The target is a pyridoxamine 5'-phosphate oxidase from Actinopolymorpha: MYDSGTLESLSQAECRHLLRETRIGRFVFWDRTHFAVHPVRYICEDDARILFRTENGAKVEAGSQHRDVSVEIDHIDPINGHGWSVVASGPAGHITDPYQVEHVLSELPQPWASDAGREVVCVYVDFLEGRRFQAPAFLP

The starting design is a 68-residue minibinder: SKALAEALAQAKKAAAGAKKPPTVIVYPDGTIKINFGPDDMDPNNEDDRKRKFAVVVEVVREVLPFAQ

Modelled complex:
Amino acid sequence: MYDSGTLESLSQAECRHLLRETRIGRFVFWDRTHFAVHPVRYICEDDARILFRTENGAKVEAGSQHRDVSVEIDHIDPINGHGWSVVASGPAGHITDPYQVEHVLSELPQPWASDAGREVVCVYVDFLEGRRFQAPAFLP
Amino acid sequence: SKALAEALAQAKKAAAGAKKPPTVIVYPDGTIKINFGPDDMDPNNEDDRKRKFAVVVEVVREVLPFAQ
């Protein structure tokens, strides 16, 4: 008996769990003249919003214009190829209320030097889809 | 990283149905730029951007988890 590798859907609950437990994702957005994918350090609030800080004007603009954006997260074990990916999608926002900004900045992880600004961008998660990758296994 | 850029370009071409592959630039810090030509997307047309955005997201979900 031989078990082929699989690509299966994750449940919504598992997607939310992975989103809450992960701190680094790929932010996919329109960058004024092109599409861009940037790594971001983020937190997930109430299973409904992804938040990160930035000094990048194009990310802030995506937020202020409420553009459709996504955050992709993943983990693939480099030895056996097992893992998962999750995509969270929805409109971006730019958080400008000083009390909300102070709160979010206090909760965010220490930023990378390359994106250490104090502007807060969020993603209102309207769509969440995940996949599980399982490499083929040999069964006795 | 040249193999990653090539895989992204091929996946996007196949998914988008474009006559020319988009320009894909991968930077050492892990950022990626993806540009469709003006014959394939009008950057001032919101509906056109939304359609191409969906293609970009599909490529990201299918390719980037397996890239180094």
């Amino acid at each position: 008996m031989y078990d082929s590798g699989t690509l299966e859907s994750l449940s919504q609950a598992e997607c939310r769990h992975l989103l809450r437990e992960t701190r680094i994702g790929r932010f996919v957005f329109w960058d004024r003249t092109h599409f861009a994918v940037h790594p971001v350090r983020y937190i997930c609030e109430d299973d409904a919003r992804i938040l990160f800080r930035t000094e990048n004007g194009a990310k802030v603009e995506a937020g202020s214009q409420h553009r459709d954006v996504s955050v992709e997260i993943d983990h693939i074990d480099p030895i056996n190829g097992h893992g998962w990916s999750v995509v969270a999608s929805g409109p971006a926002g730019h958080i400008t209320d000083p009390y909300q900004v102070e709160h979010v900045l206090s909760e965010l992880p220490q930023p990378w030097a390359s994106d250490a600004g104090r502007e807060v961008v969020c993603v209102y998660v309207d769509f969440l889809e995940g996949r599980r990758f399982q490499a083929p296994a040999f069964l006795p | 990283s040249k193999a990653l850029a090539e895989a992204l370009a091929q996946a996007k071409k196949a998914a988008a149905g474009a006559k020319k592959p988009p320009t894909v630039i991968v930077y050492p810090d892990g950022t990626i730029k993806i540009n469709f030509g003006p014959d394939d997307m009008d950057p001032n047309n919101e509906d056109d951007r939304k359609r191409k955005f969906a293609v970009v997201v599909e490529v990201v979900r299918e390719v980037l988890p397996f890239a180094q």

The site is mostly β-sheet. The binder's second strand pairs with the backbone of target Phe35 and Val37, and the following loop covers target Trp30. Its second helix crosses the sheet from target Phe35 and Val28 toward Glu129 and Arg131, and its tail reaches target Ile76 and Phe133.

All structures and binding changes here are computed, not measured, and reflect how a prediction model rates each interface. Each variant mutates the best binder so far, called the template.

## Variant 1: positions 52 and 61

Mutations p.Lys52Ile and p.Arg61Phe replace a lysine lying on target Phe35 and an arginine salt-bridged to target Glu129. The variant behaves in the model as a severely compromised binder. It cannot be placed reliably, so no contacts reveal which hydrophobic replacement is responsible.

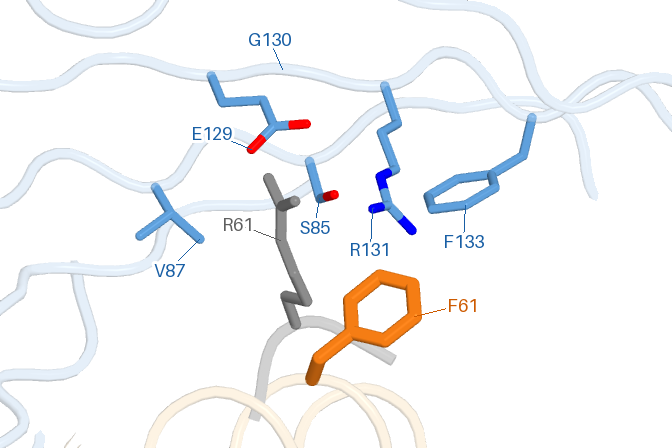
Mutation p.Arg61Phe is overlaid on the template's pose near target Glu129 and Arg131, with the old side chain gray, the new orange and target residues blue. Dashes in these pictures mark polar contacts in a single prediction; some don't hold up in repeat predictions, and the text doesn't count them.

## Variant 2: positions 30 and 66

Binder Gly30 grazes target Val37 and Pro39, while binder Phe66 rests on target Ile76 and Phe133. Predicted affinity for the p.Gly30Ala, p.Phe66Trp variant stays about the same. Both new residues keep those partners, suggesting room for extra bulk but little reward. The template stands.

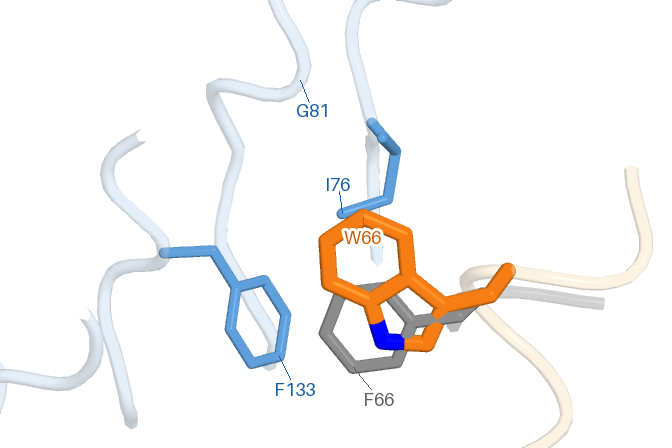
Mutation p.Phe66Trp is shown with target Ile76 and Phe133.

## Variant 3: positions 31 and 60

Mutation p.Thr31Ser trims a contact with target His38, and p.Val60Trp enlarges a valine seated on target Val28 and Glu72. The model expects binding to fall sharply. Ser31 keeps its partner. Trp60 hydrogen-bonds to target Glu72 and meets target Arg26, which binder Leu64 loses, so the indole may crowd its neighbour.

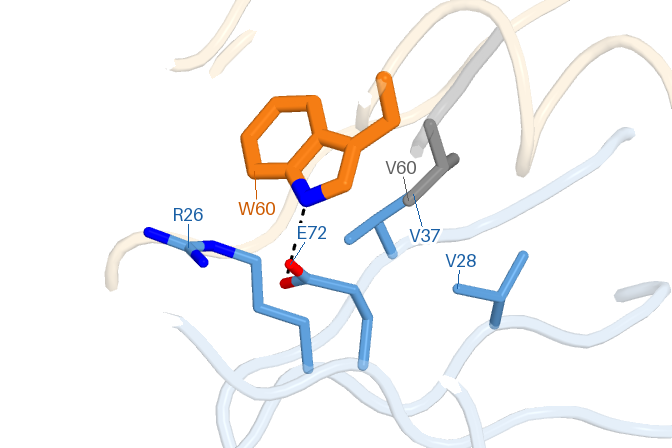
Mutation p.Val60Trp appears among target Arg26, Val28 and Glu72.

## Variant 4: positions 33 and 43

Binder Lys33 touches target His34, and binder Pro43 touches target Trp30. With p.Lys33Thr and p.Pro43Met, the design is modelled as a much poorer binder. Both contacts persist and Met43 adds target Phe35, but binder Asn35, Arg49 and Val60 each lose packing. Removing the proline may loosen the loop.

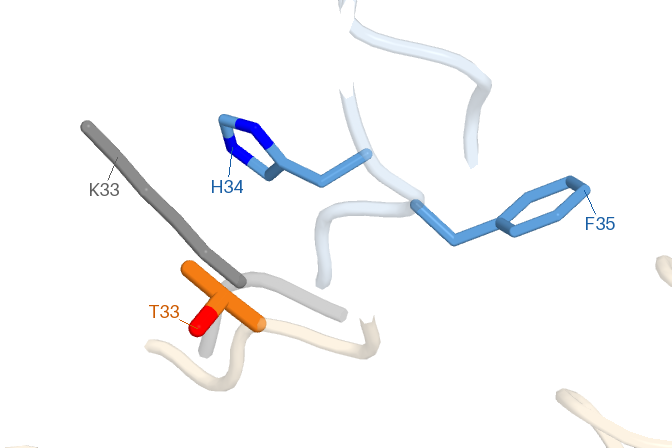
Mutation p.Lys33Thr sits beside target His34 and Phe35.

## Variant 5: positions 33 and 57

Mutation p.Lys33Tyr alters the same contact with target His34, and p.Val57His replaces a valine skimming target Val28, Ser70 and Val87. Predicted affinity is essentially unchanged, and neither is kept. Tyr33 retains its partner and His57 hydrogen-bonds to target Ser70, a gain perhaps offset by lost packing at binder Val60 and Arg61.

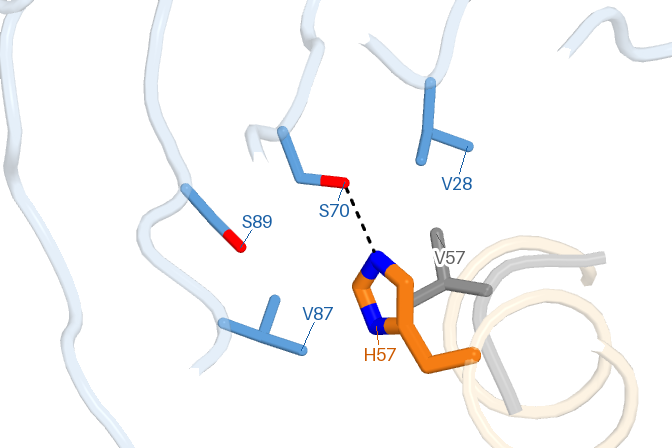
Mutation p.Val57His is drawn with target Ser70 and Val87.

## Variant 6: positions 32 and 61

Binder Ile32 pairs with target Val37, and binder Arg61 lies across target Val87, Glu129 and Arg131. For p.Ile32Met with p.Arg61Trp, the model expects binding to fall. Met32 preserves the pairing, while Trp61 gives up the salt bridge and hydrogen-bonds to target Ser85 and Arg131. These broader contacts do not explain the decline.

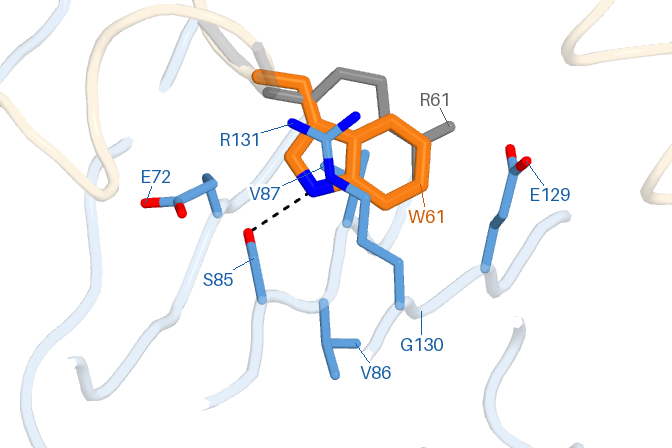
Mutation p.Arg61Trp appears with target Ser85, Glu129 and Arg131.

## Variant 7: positions 33 and 35

Mutations p.Lys33Glu and p.Asn35Trp change strand residues that both lean on target His34. The variant behaves in the model as an improved binder and becomes the template. Both contacts remain, and Trp35 also reaches target Thr33. The indole probably covers more surface, and glutamate may suit the histidine better than lysine, but their contributions cannot be separated.

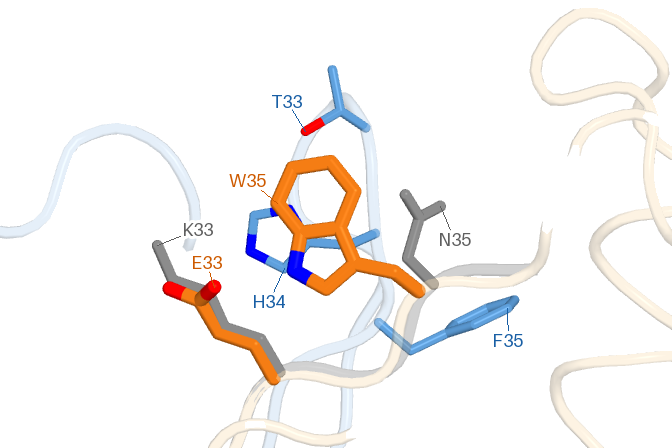
Mutations p.Lys33Glu and p.Asn35Trp are shown with target Thr33 and His34.

## Variant 8: positions 34 and 49

Binder Ile34 pairs with the backbone of target Phe35, and binder Arg49 lies against target Trp30. Predicted affinity for the p.Ile34Thr, p.Arg49Thr variant drops steeply, and no dependable pose emerges. Threonine could make the same backbone bond, so lost side-chain packing is a likelier cause.

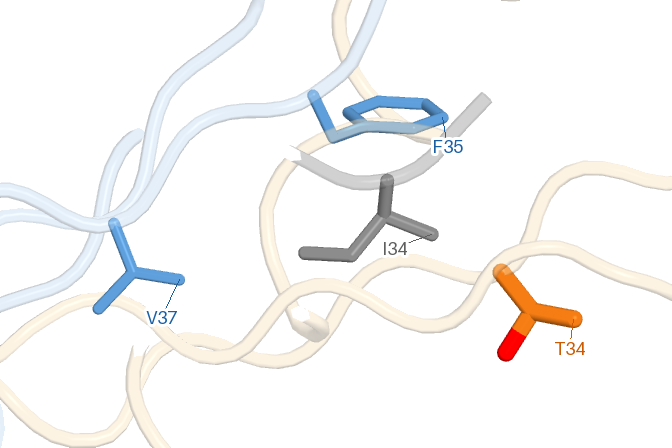
Mutation p.Ile34Thr is overlaid on the template's pose beside target Phe35 and Val37.

## Variant 9: positions 50 and 64

Mutation p.Lys50Gln changes a marginal contact with target Asp68, and p.Leu64Phe a leucine resting on target Arg26. The model expects binding to hold, and the template stays. Both residues keep their partners, so the arginine's long side chain seems to accept either hydrophobe.

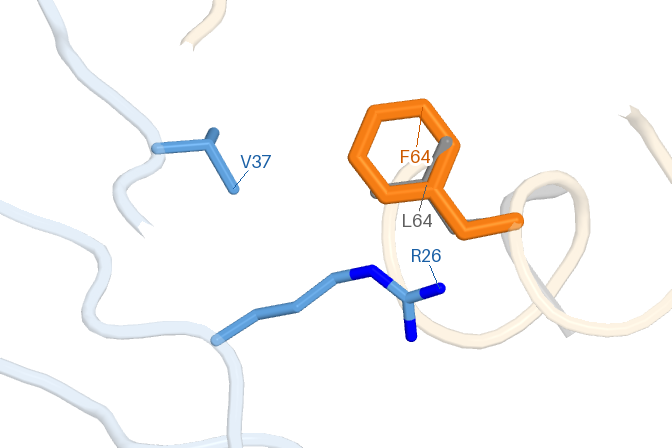
Mutation p.Leu64Phe sits near target Arg26 and Val37.

## Variant 10: positions 36 and 58

Binder Phe36 contacts target Phe35, and in this template binder Glu58 forms a salt bridge with target Arg131. Variant p.Phe36Leu, p.Glu58Arg is modelled as a badly weakened binder. Its placement is uncertain, and either the lost aromatic ring or the reversed charge could be responsible.

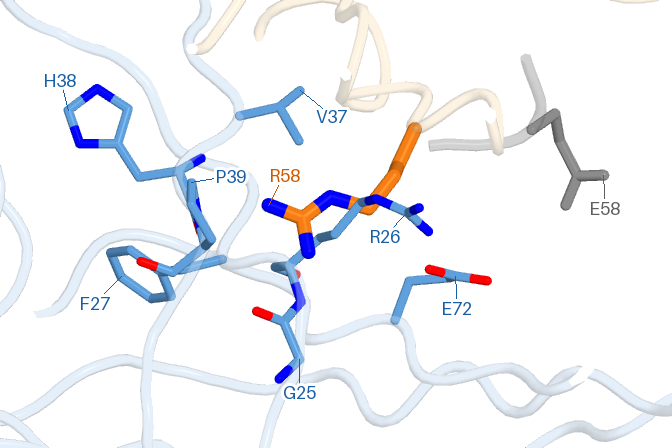
Mutation p.Glu58Arg is overlaid on the template's pose, with target Arg26, Val37 and Glu72 drawn.

## Variant 11: positions 53 and 58

Mutation p.Phe53Tyr adds a hydroxyl to a ring nestled among target Val28, Phe35, Asp68 and Val69, while p.Glu58Tyr replaces the partner of target Arg131. Predicted affinity goes far down. The binder shifts, and neither tyrosine holds a stable contact. Burying that hydroxyl may be costly, though Tyr58 could contribute.

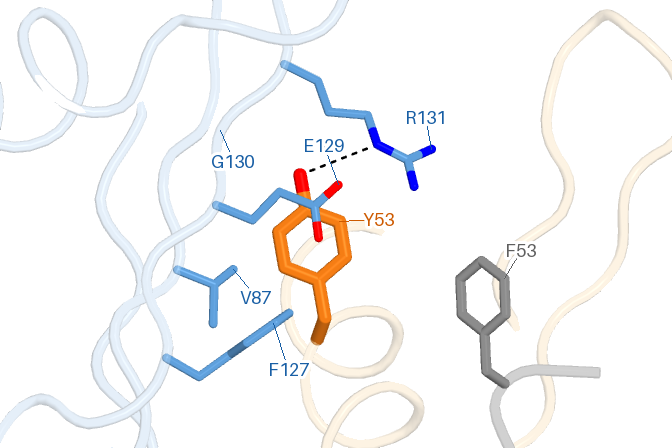
Mutation p.Phe53Tyr is shown with the template laid onto the new pose, alongside target Val87, Phe127 and Glu129.

## Variant 12: positions 61 and 63

Binder Arg61 pairs with target Glu129, whereas binder Val63 has no lasting target contact. For p.Arg61Lys with p.Val63Lys, the model expects binding to fall heavily and finds no reliable pose. Lys61 conserves the charge, so I suspect Lys63, which might disturb the binder's own packing.

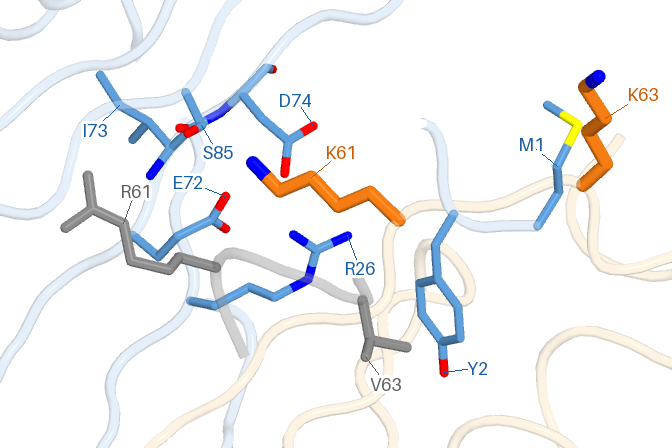
Mutations p.Arg61Lys and p.Val63Lys are overlaid on the template's pose, with target Arg26, Glu72 and Asp74 drawn.

## Variant 13: positions 62 and 66

Mutation p.Glu62Asp shortens a residue brushing target Arg131, and p.Phe66Ala removes the ring on target Ile76 and Phe133. The variant is predicted to be a far weaker binder, with no trustworthy pose. Since tryptophan is tolerated at 66, alanine may simply cover too little of this hydrophobic patch.

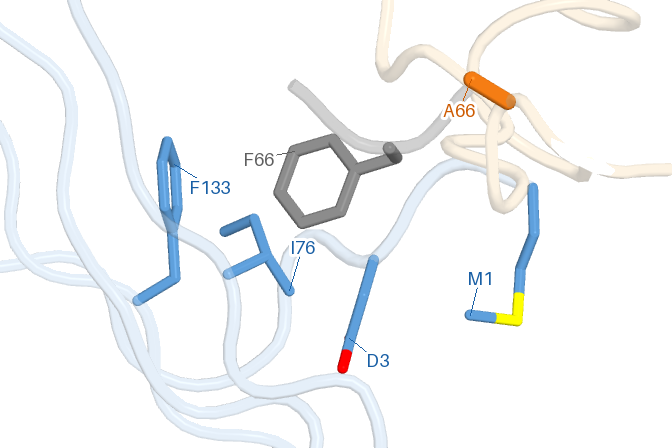
Mutation p.Phe66Ala is overlaid on the template's pose near target Ile76 and Phe133.

## Variant 14: positions 33 and 61

Binder Glu33 touches target His34, and binder Arg61 bridges to target Glu129. Predicted affinity for the p.Glu33Tyr, p.Arg61Glu variant plunges, leaving the pose unresolved. Tyr33 is tolerated in variant 5, which points tentatively to repulsion between binder Glu61 and target Glu129.

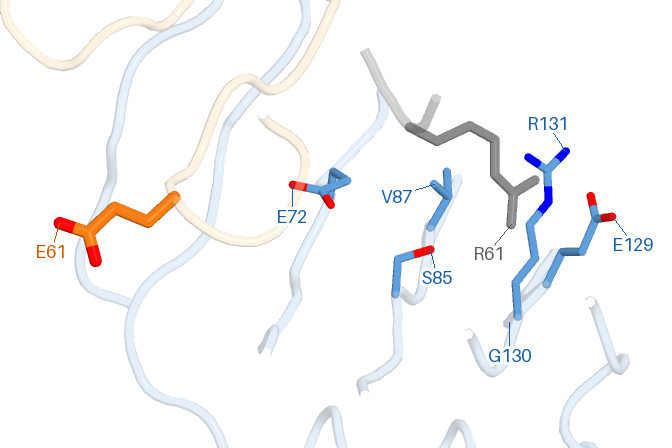
Mutation p.Arg61Glu is overlaid on the template's pose near target Glu72, Glu129 and Arg131.

## Variant 15: positions 33 and 58

Mutations p.Glu33Phe and p.Glu58Gln replace the acids facing target His34 and Arg131, respectively. The model expects binding to fall greatly and cannot settle the complex. Losing negative charge may matter, but there are no dependable contacts to confirm it.

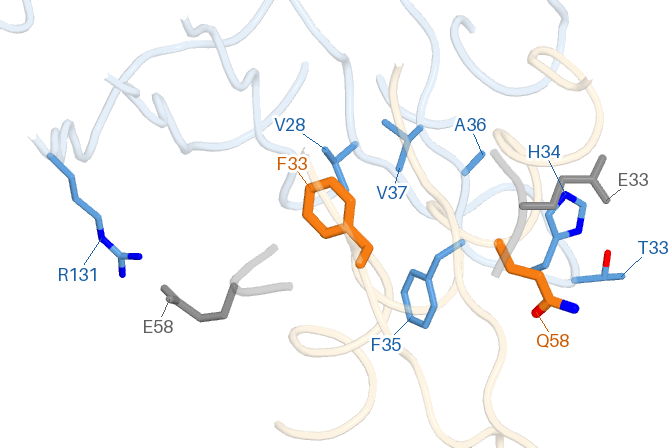
Mutations p.Glu33Phe and p.Glu58Gln are overlaid on the template's pose with target His34 and Arg131.

## Variant 16: positions 31 and 61

Binder Thr31 meets target His38, and binder Arg61 spans target Val87, Glu129 and Arg131. Variant p.Thr31Asn, p.Arg61Tyr is modelled as roughly equivalent to the template and is not retained. Asn31 keeps its contact, and Tyr61 hydrogen-bonds to the backbone of target Gly130 and Arg131, plausibly compensating for the lost salt bridge.

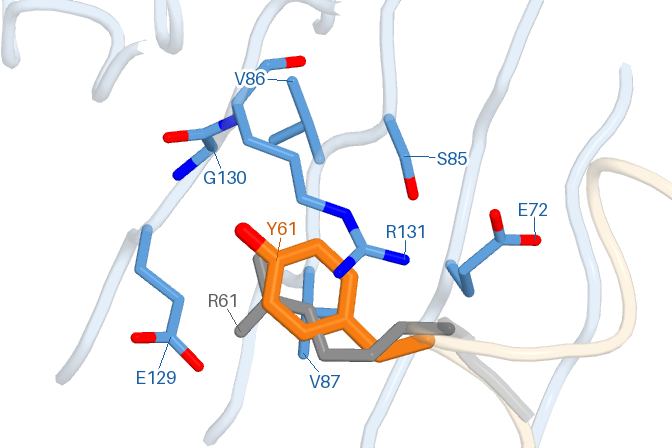
Mutation p.Arg61Tyr appears with target Glu129, Gly130 and Arg131.

## Variant 17: positions 28 and 61

Mutation p.Pro28Asp changes a loop residue without a steady target partner, and p.Arg61Lys replaces the arginine lying by target Glu129 and Arg131. Predicted affinity goes up, and both are kept. Asp28 still has no partner. Lys61 retains the bridge to target Glu129 without approaching target Arg131, probably easing repulsion, though Asp28 could help indirectly. This also strengthens the case against Lys63 in variant 12.

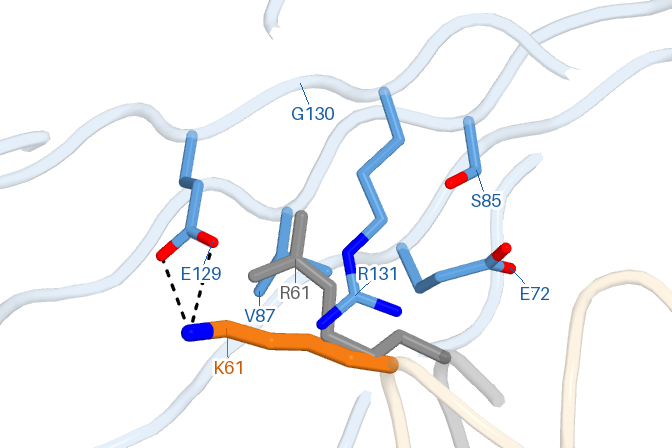
Mutation p.Arg61Lys is shown with target Glu129 and Arg131.

## What the target wants

The best design is variant 17, carrying p.Pro28Asp, p.Lys33Glu, p.Asn35Trp and p.Arg61Lys: SKALAEALAQAKKAAAGAKKPPTVIVYDDGTIEIWFGPDDMDPNNEDDRKRKFAVVVEVVKEVLPFAQ

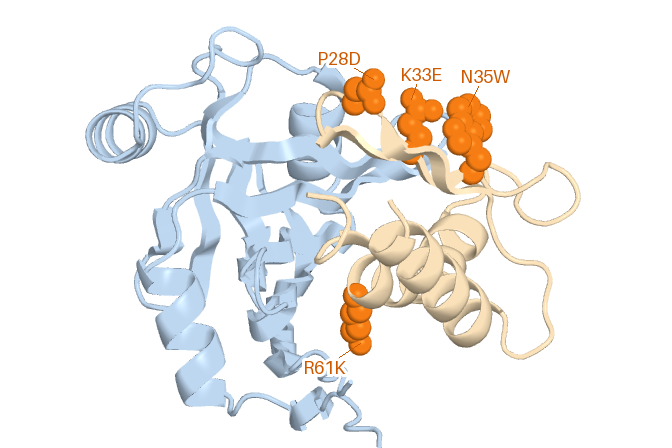
The final complex shows the target in pale blue, the binder in pale orange and the mutated side chains as orange spheres.

The predictions favor a binder strand whose Ile32 and Ile34 pair with target Val37 and Phe35, with binder Glu33 and Trp35 together against target His34. Binder Phe36, Lys52, Phe53 and Val56 surround target Phe35, while binder Met41, Pro43 and Arg49 cover target Trp30, so both rings seem to want nonpolar groups or long aliphatic stems around them.

Further along the binder, the predictions favor a compact valine at 60, leucine or phenylalanine at 64, and an aromatic at 66. At 61, lysine (alongside Asp28) fares best, apparently serving target Glu129 while avoiding target Arg131, although tyrosine is tolerated.

They disfavor tryptophan at 60, an acid at 61, lysine at 63, alanine at 66, and disturbing the packing around target Phe35 and Trp30. Every variant replacing binder Glu58 also fares poorly, although in the final design binder Glu62 takes over its bridge to target Arg131. Because all mutations come in pairs, each single-position preference remains an inference.